Fitting a minibinder to a bacterial transcriptional repressor

The site on this bacterial transcriptional repressor poses a mixed chemical problem. Aliphatic and aromatic side chains lie among acids, bases and amides, so a binder must cover greasy surface while accommodating the polar groups beside it. Here an 87-residue minibinder is mutated against that site. All structures and binding outcomes come from computer prediction, not from measurement.

Target sequence: MSIHITPKRQQILDVLKANTGTLSVANISQKLPNIDLVTIYRNLNLFVKEKLIKQVHLGAGEAQYEYQDKLHHHAVCTDCHKVIHFAAPDEKIRKLLGLSNFQVNELEVTVRGICDHSE

Starting binder sequence: DDDDDKDLIKHKRQIVFTFKDKNGNTITITITIIFFRNEKTGEYELAMVTIYIEITDENGNTITIYLDLYQGLSDKQKDEVIELAQQ

The predicted pose of the binder on its target:
């Protein structure tokens, strides 16, 4: 990790870690009323640059943010369209891909198939 | 913890274009610029630049593309974006 984690940076990062979904800047600011809004933007930009968090787009509005967690892979049922989030050992998958001379910054696996549903 | 940061006020600007391409697709481009301006000094700091593109075909099928440009901007380019946003 090439950045210093100051107390303010850790507070912002902890808000993102504690949430299972995406957060807007407004959501983060509400949880951290003593941190200036500009400081939140500065640190979110830094965290995105350092790959600690993911920037998420949900339409024409401002981006939202989420902490990179281990449950970021998806299994989609092609019959009932249920989406299952699952964890997998990202480093083992990265090695399996065999991409030498290429830095993989993000790995997201989606599988499509039929779930064990009783519809 | 920076005394000047309390004087920095958020400003948001959006610029929207809509046009049709040669194939009859409707293309809507939304550029969102967020910057902070120190209301006492007039100094400013760019916080976000995004481009959101929505392409809708004649049947209503839609593709969206999202580009965050902030990470790739030089300091000079950041100043240029803020100048544009203030027009």

The binder presents a sheet to the target's helix around Y41, the loop around A60 and the strand bearing Q55. Each mutant is compared with the parent, the best design so far. Mutations always refer to the binder.

With I34L + Q71K, the modelled interface deteriorates. In the parent, strand residue I34 rests against target Y41 and E62, while loop residue Q71 hydrogen-bonds to the backbone of target N45 and touches K49. Lysine might be repelled by K49, but the mutant cannot be placed reliably, so the cause is uncertain.

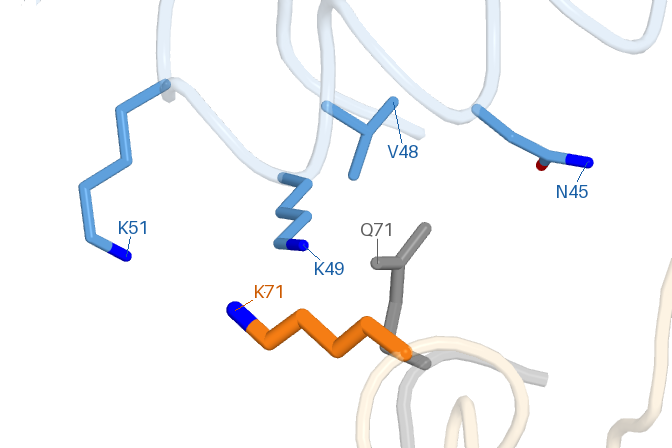
Q71K near target N45, V48 and K49, with the old side chain gray, the new one orange and target residues blue. Here and below, any dashes link polar atoms that lie close in one sampled model; the description keeps to bonds found in a majority of the models.

I34L + Y70R is computed to be unfavorable and gives no dependable binding geometry. Loop residue Y70 had lain against target N45. Leucine suits strands less well than isoleucine and is common to both mutants so far, but it is never tested alone.

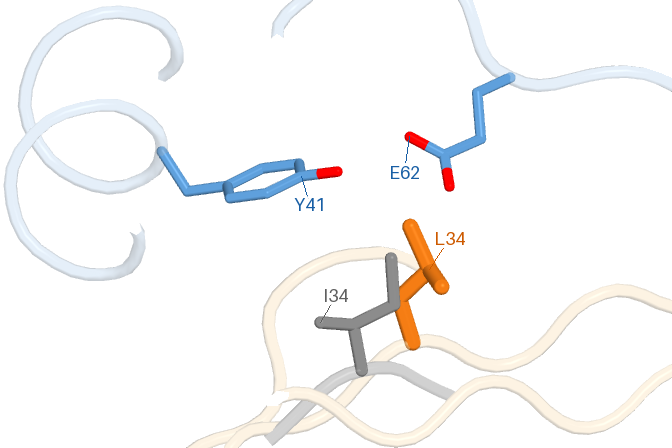
I34L beside target Y41 and E62.

D1F + K10N + M48Y leaves the modelled interface about level, and the parent stays. The terminal residue only grazes the target either way. On the first strand, N10 still touches target L37 but lacks the lysine's hydrogen bond to Y41 and salt bridge to E62, which binder K12 now engages. On the third strand, Y48 keeps methionine's contact with target Y41, reaches E62 and hydrogen-bonds to the A63 backbone. Gains and losses may cancel.

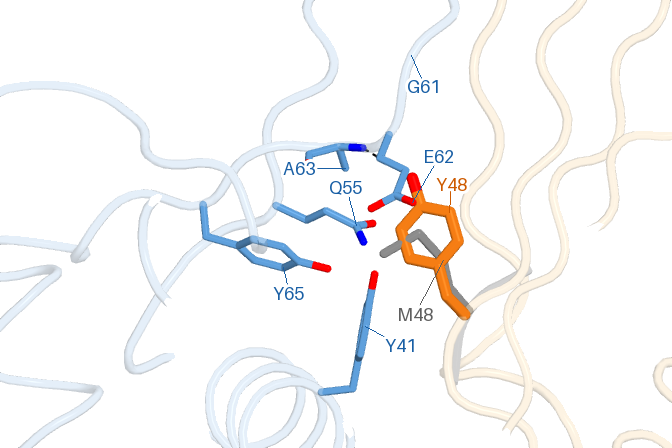
M48Y among target Y41, Q55, E62 and A63.

For K12F + D68N, the modelled interface improves, and this mutant becomes the parent. Position 12 only brushes target E62 before and after. On the fourth strand, D68 merely touched target Q55, whereas N68, whose amide can both donate and accept, hydrogen-bonds to it. Binder T64 also gains hydrogen bonds to target T110. The amide is a plausible contributor, though the mutations are not separated.

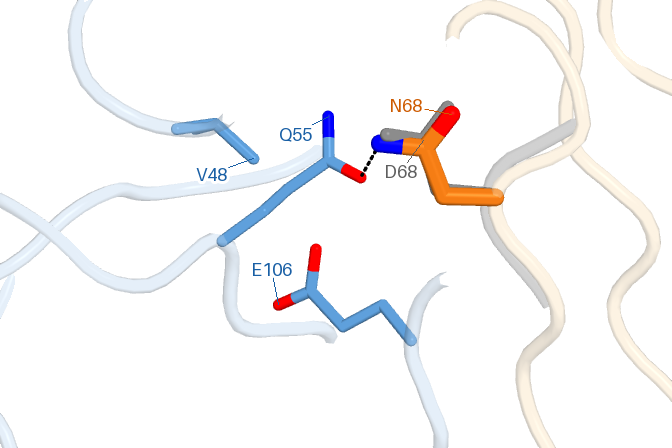
D68N near target Q55 and E106, with the old binder laid onto the new pose.

E45K + L69I is computed to be strongly unfavorable, leaving no trustworthy pose. Strand residue E45 had formed a salt bridge with target R42, and loop residue L69 had touched target F102. Turning attraction into repulsion is a likely cost, though the loop change may share the blame.

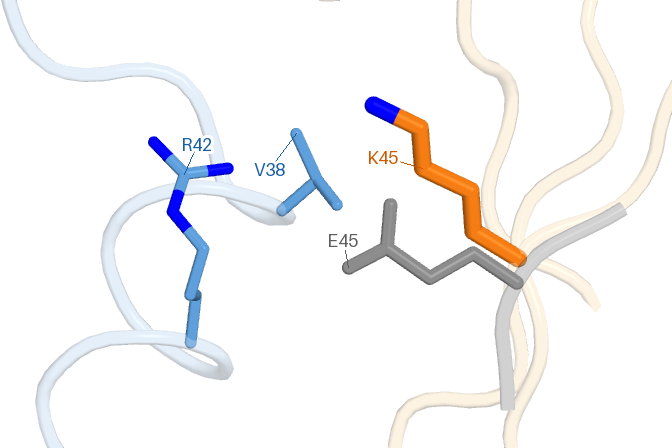
E45K near target V38 and R42.

The modelled interface deteriorates sharply with F36M + L67E + Y70D, and the placement becomes uncertain. Strand residues F36 and L67 had covered target L37, V38 and Y41, and target L99, respectively, while Y70 met target N45. Losing aromatic rings and putting an acid against a leucine could each hurt.

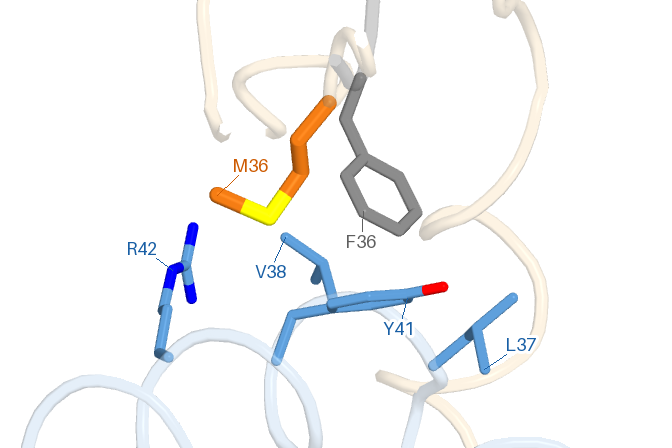
F36M by target L37, V38, Y41 and R42, with the mutant laid onto the parent's pose.

N68L alone is computed to be highly unfavorable. Leucine resembles asparagine in size but cannot hydrogen-bond to target Q55, and it makes no lasting target contact. Binder M48 also leaves Q55. This spot appears to need a polar partner.

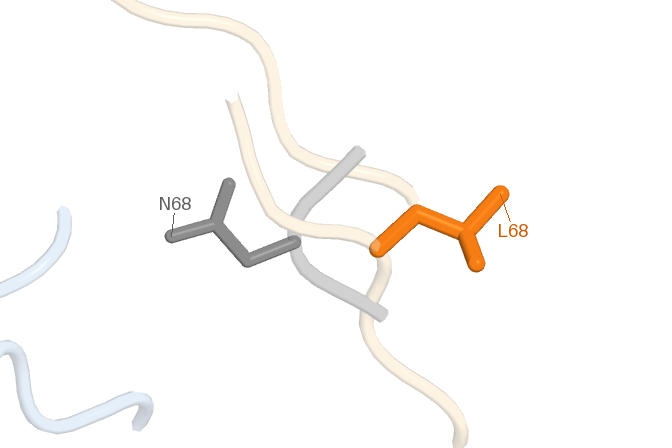
N68L, with the old binder laid onto the new pose and no target residue close enough to draw.

With N68E, the modelled interface also deteriorates, though less severely. Glutamate only skims target Q55, the pose shifts, and binder T64 loses its bonds to target T110. Polarity alone seems insufficient, since neither this acid nor the original aspartate reproduces the amide's hydrogen bond.

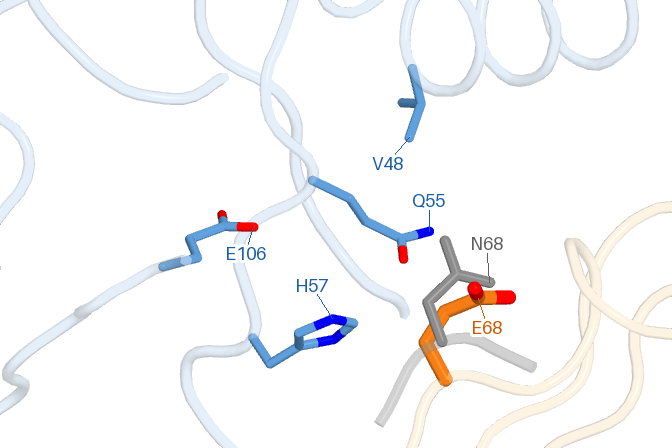
N68E near target Q55, H57 and E106.

F36K is computed to be very unfavorable, with no reliable complex. It replaces the ring covering target L37, V38 and Y41 with a flexible cation, which is probably costly to bury on this hydrophobic patch.

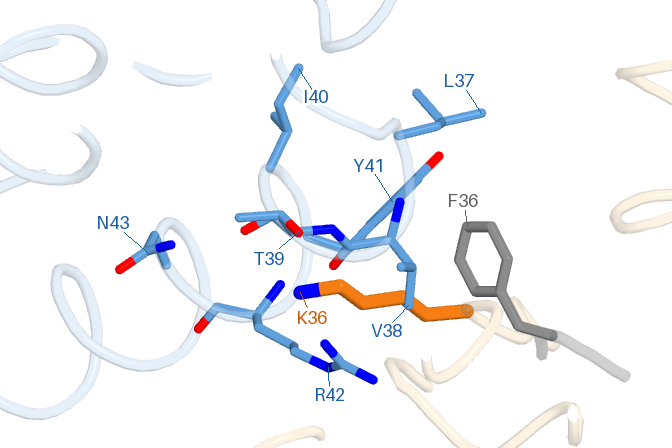
F36K by target L37, V38, Y41 and R42, with the mutant laid onto the parent's pose.

I34V + E54Q is computed to be roughly neutral and is not kept. Valine, beta-branched like isoleucine, preserves the contacts with target Y41 and E62. On the third strand, Q54 gives up only the glutamate's faint contact with target R112.

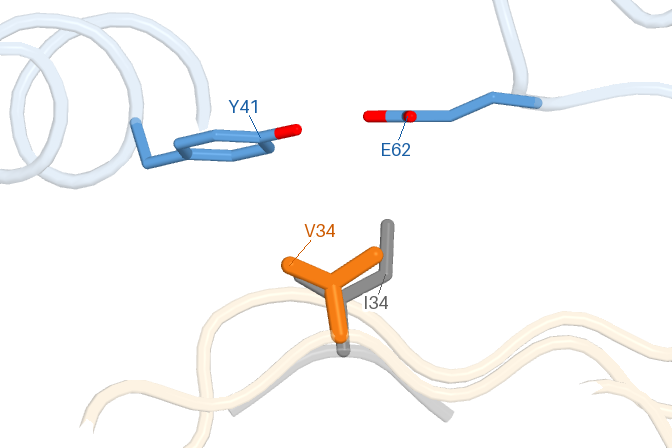
I34V beside target Y41 and E62.

After Y52E, the modelled interface deteriorates. The tyrosine, on the third strand, had lain over target G59 and A60, whereas glutamate finds no stable partner. Binder Q14 also loses its hydrogen bond to the A60 backbone. These small loop residues probably suit a broad ring better than a charge.

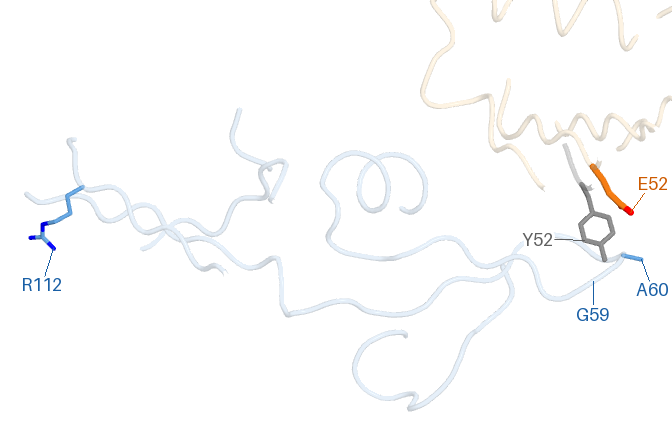
Y52E near target G59, A60 and R112.

Y66S is computed to be favorable and joins the parent. On the fourth strand, tyrosine had touched target H57 and hydrogen-bonded to Q55 and, backbone to backbone, to E108. Serine gives up those bonds but forms one to H57, and binder Y52 now reaches H57 too. Less bulk may let the sheet settle around the histidine. Binder T64 loses its bonds to target T110, so they appear dispensable.

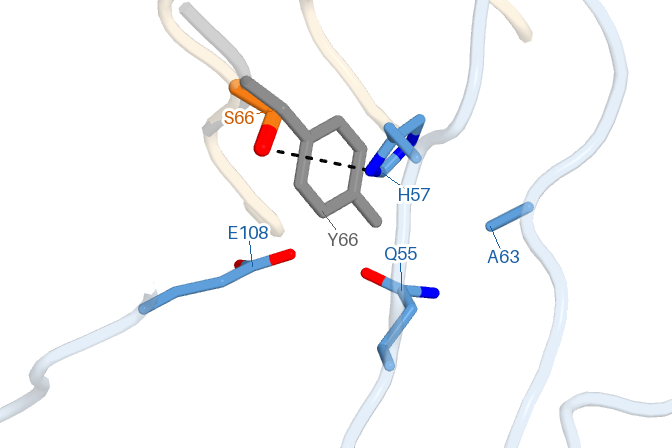
Y66S near target Q55, H57 and E108.

M48E makes little difference to the modelled interface and is set aside. Methionine in this parent only grazes target N45, Q55 and Y65. Glutamate touches target A63 and hydrogen-bonds to its backbone, but the cost of partly desolvating an acid may offset that gain.

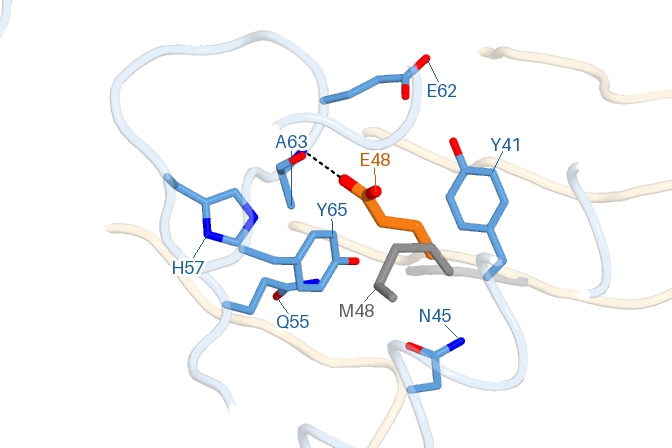
M48E among target N45, Q55, A63 and Y65.

I9V + M48E is likewise computed to be neutral, so the parent stands. Strand position 9 has no persistent target contact with either residue. E48 again bonds to the target A63 backbone, but sits near the like charge of target E62.

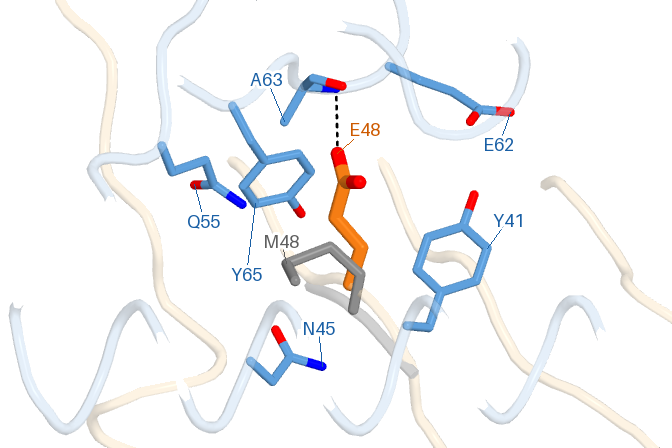
M48E near target Y41, E62 and A63.

With F36L, the modelled interface deteriorates severely, and no convincing pose remains. Leucine is hydrophobic, yet it does not replace phenylalanine over target L37, V38 and Y41. Together with the lysine result, this suggests that the ring's size and flat shape matter.

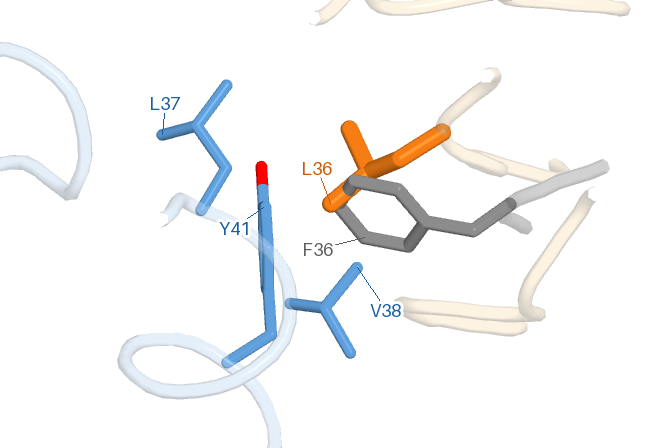
F36L facing target L37, V38 and Y41.

L8M + N38R + M48E is computed to be favorable and is carried forward. On the first strand, M8 touches target V38 as leucine did. On the second, N38 had no regular partner, and R38 lies near the like-charged target R42. E48 keeps its bond to the target A63 backbone, and binder D2 gains a hydrogen bond to target T39. Since M48E alone was neutral, the other mutations probably contribute, but their contacts do not explain how.

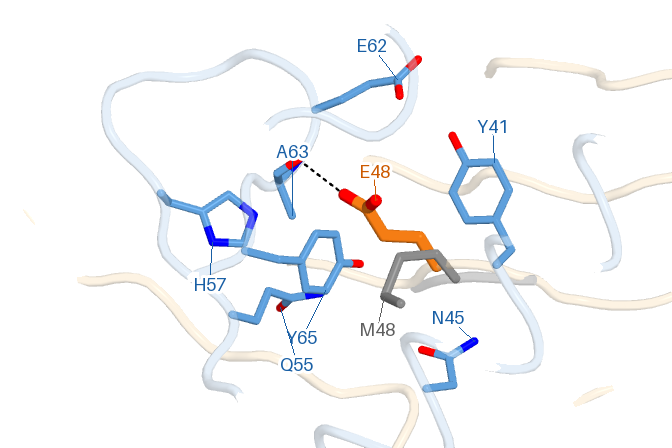
M48E with target Y41, H57, E62 and A63.

This mutant is the best overall, combining L8M + K12F + N38R + M48E + Y66S + N68 in place of the original D68. Its interface is confidently modelled and computed to be far more favorable than the starting one.

Final binder sequence: DDDDDKDMIKHFRQIVFTFKDKNGNTITITITIIFFRREKTGEYELAEVTIYIEITDENGNTITISLNLYQGLSDKQKDEVIELAQQ

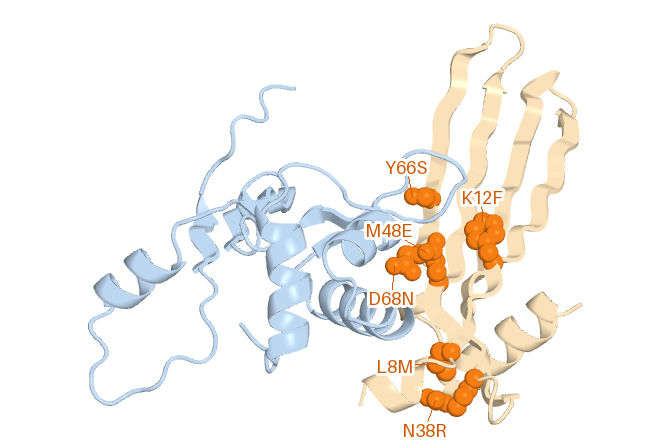
The whole final complex, with the target pale blue, the binder pale orange and side chains that differ from the start as orange spheres.

The predictions favor an aromatic core with well-matched polar groups around it. On the binder, they support phenylalanine at 36 over target L37, V38 and Y41, tyrosine at 52 over target G59 and A60, asparagine at 68 for target Q55, and a small serine at 66 beside target H57. With less certainty, they favor a beta-branched residue at 34 and an acid at 45 facing target R42. Position 48 is more tolerant. The clearest things to avoid are leucine or lysine at 36, leucine or glutamate at 68, and glutamate at 52.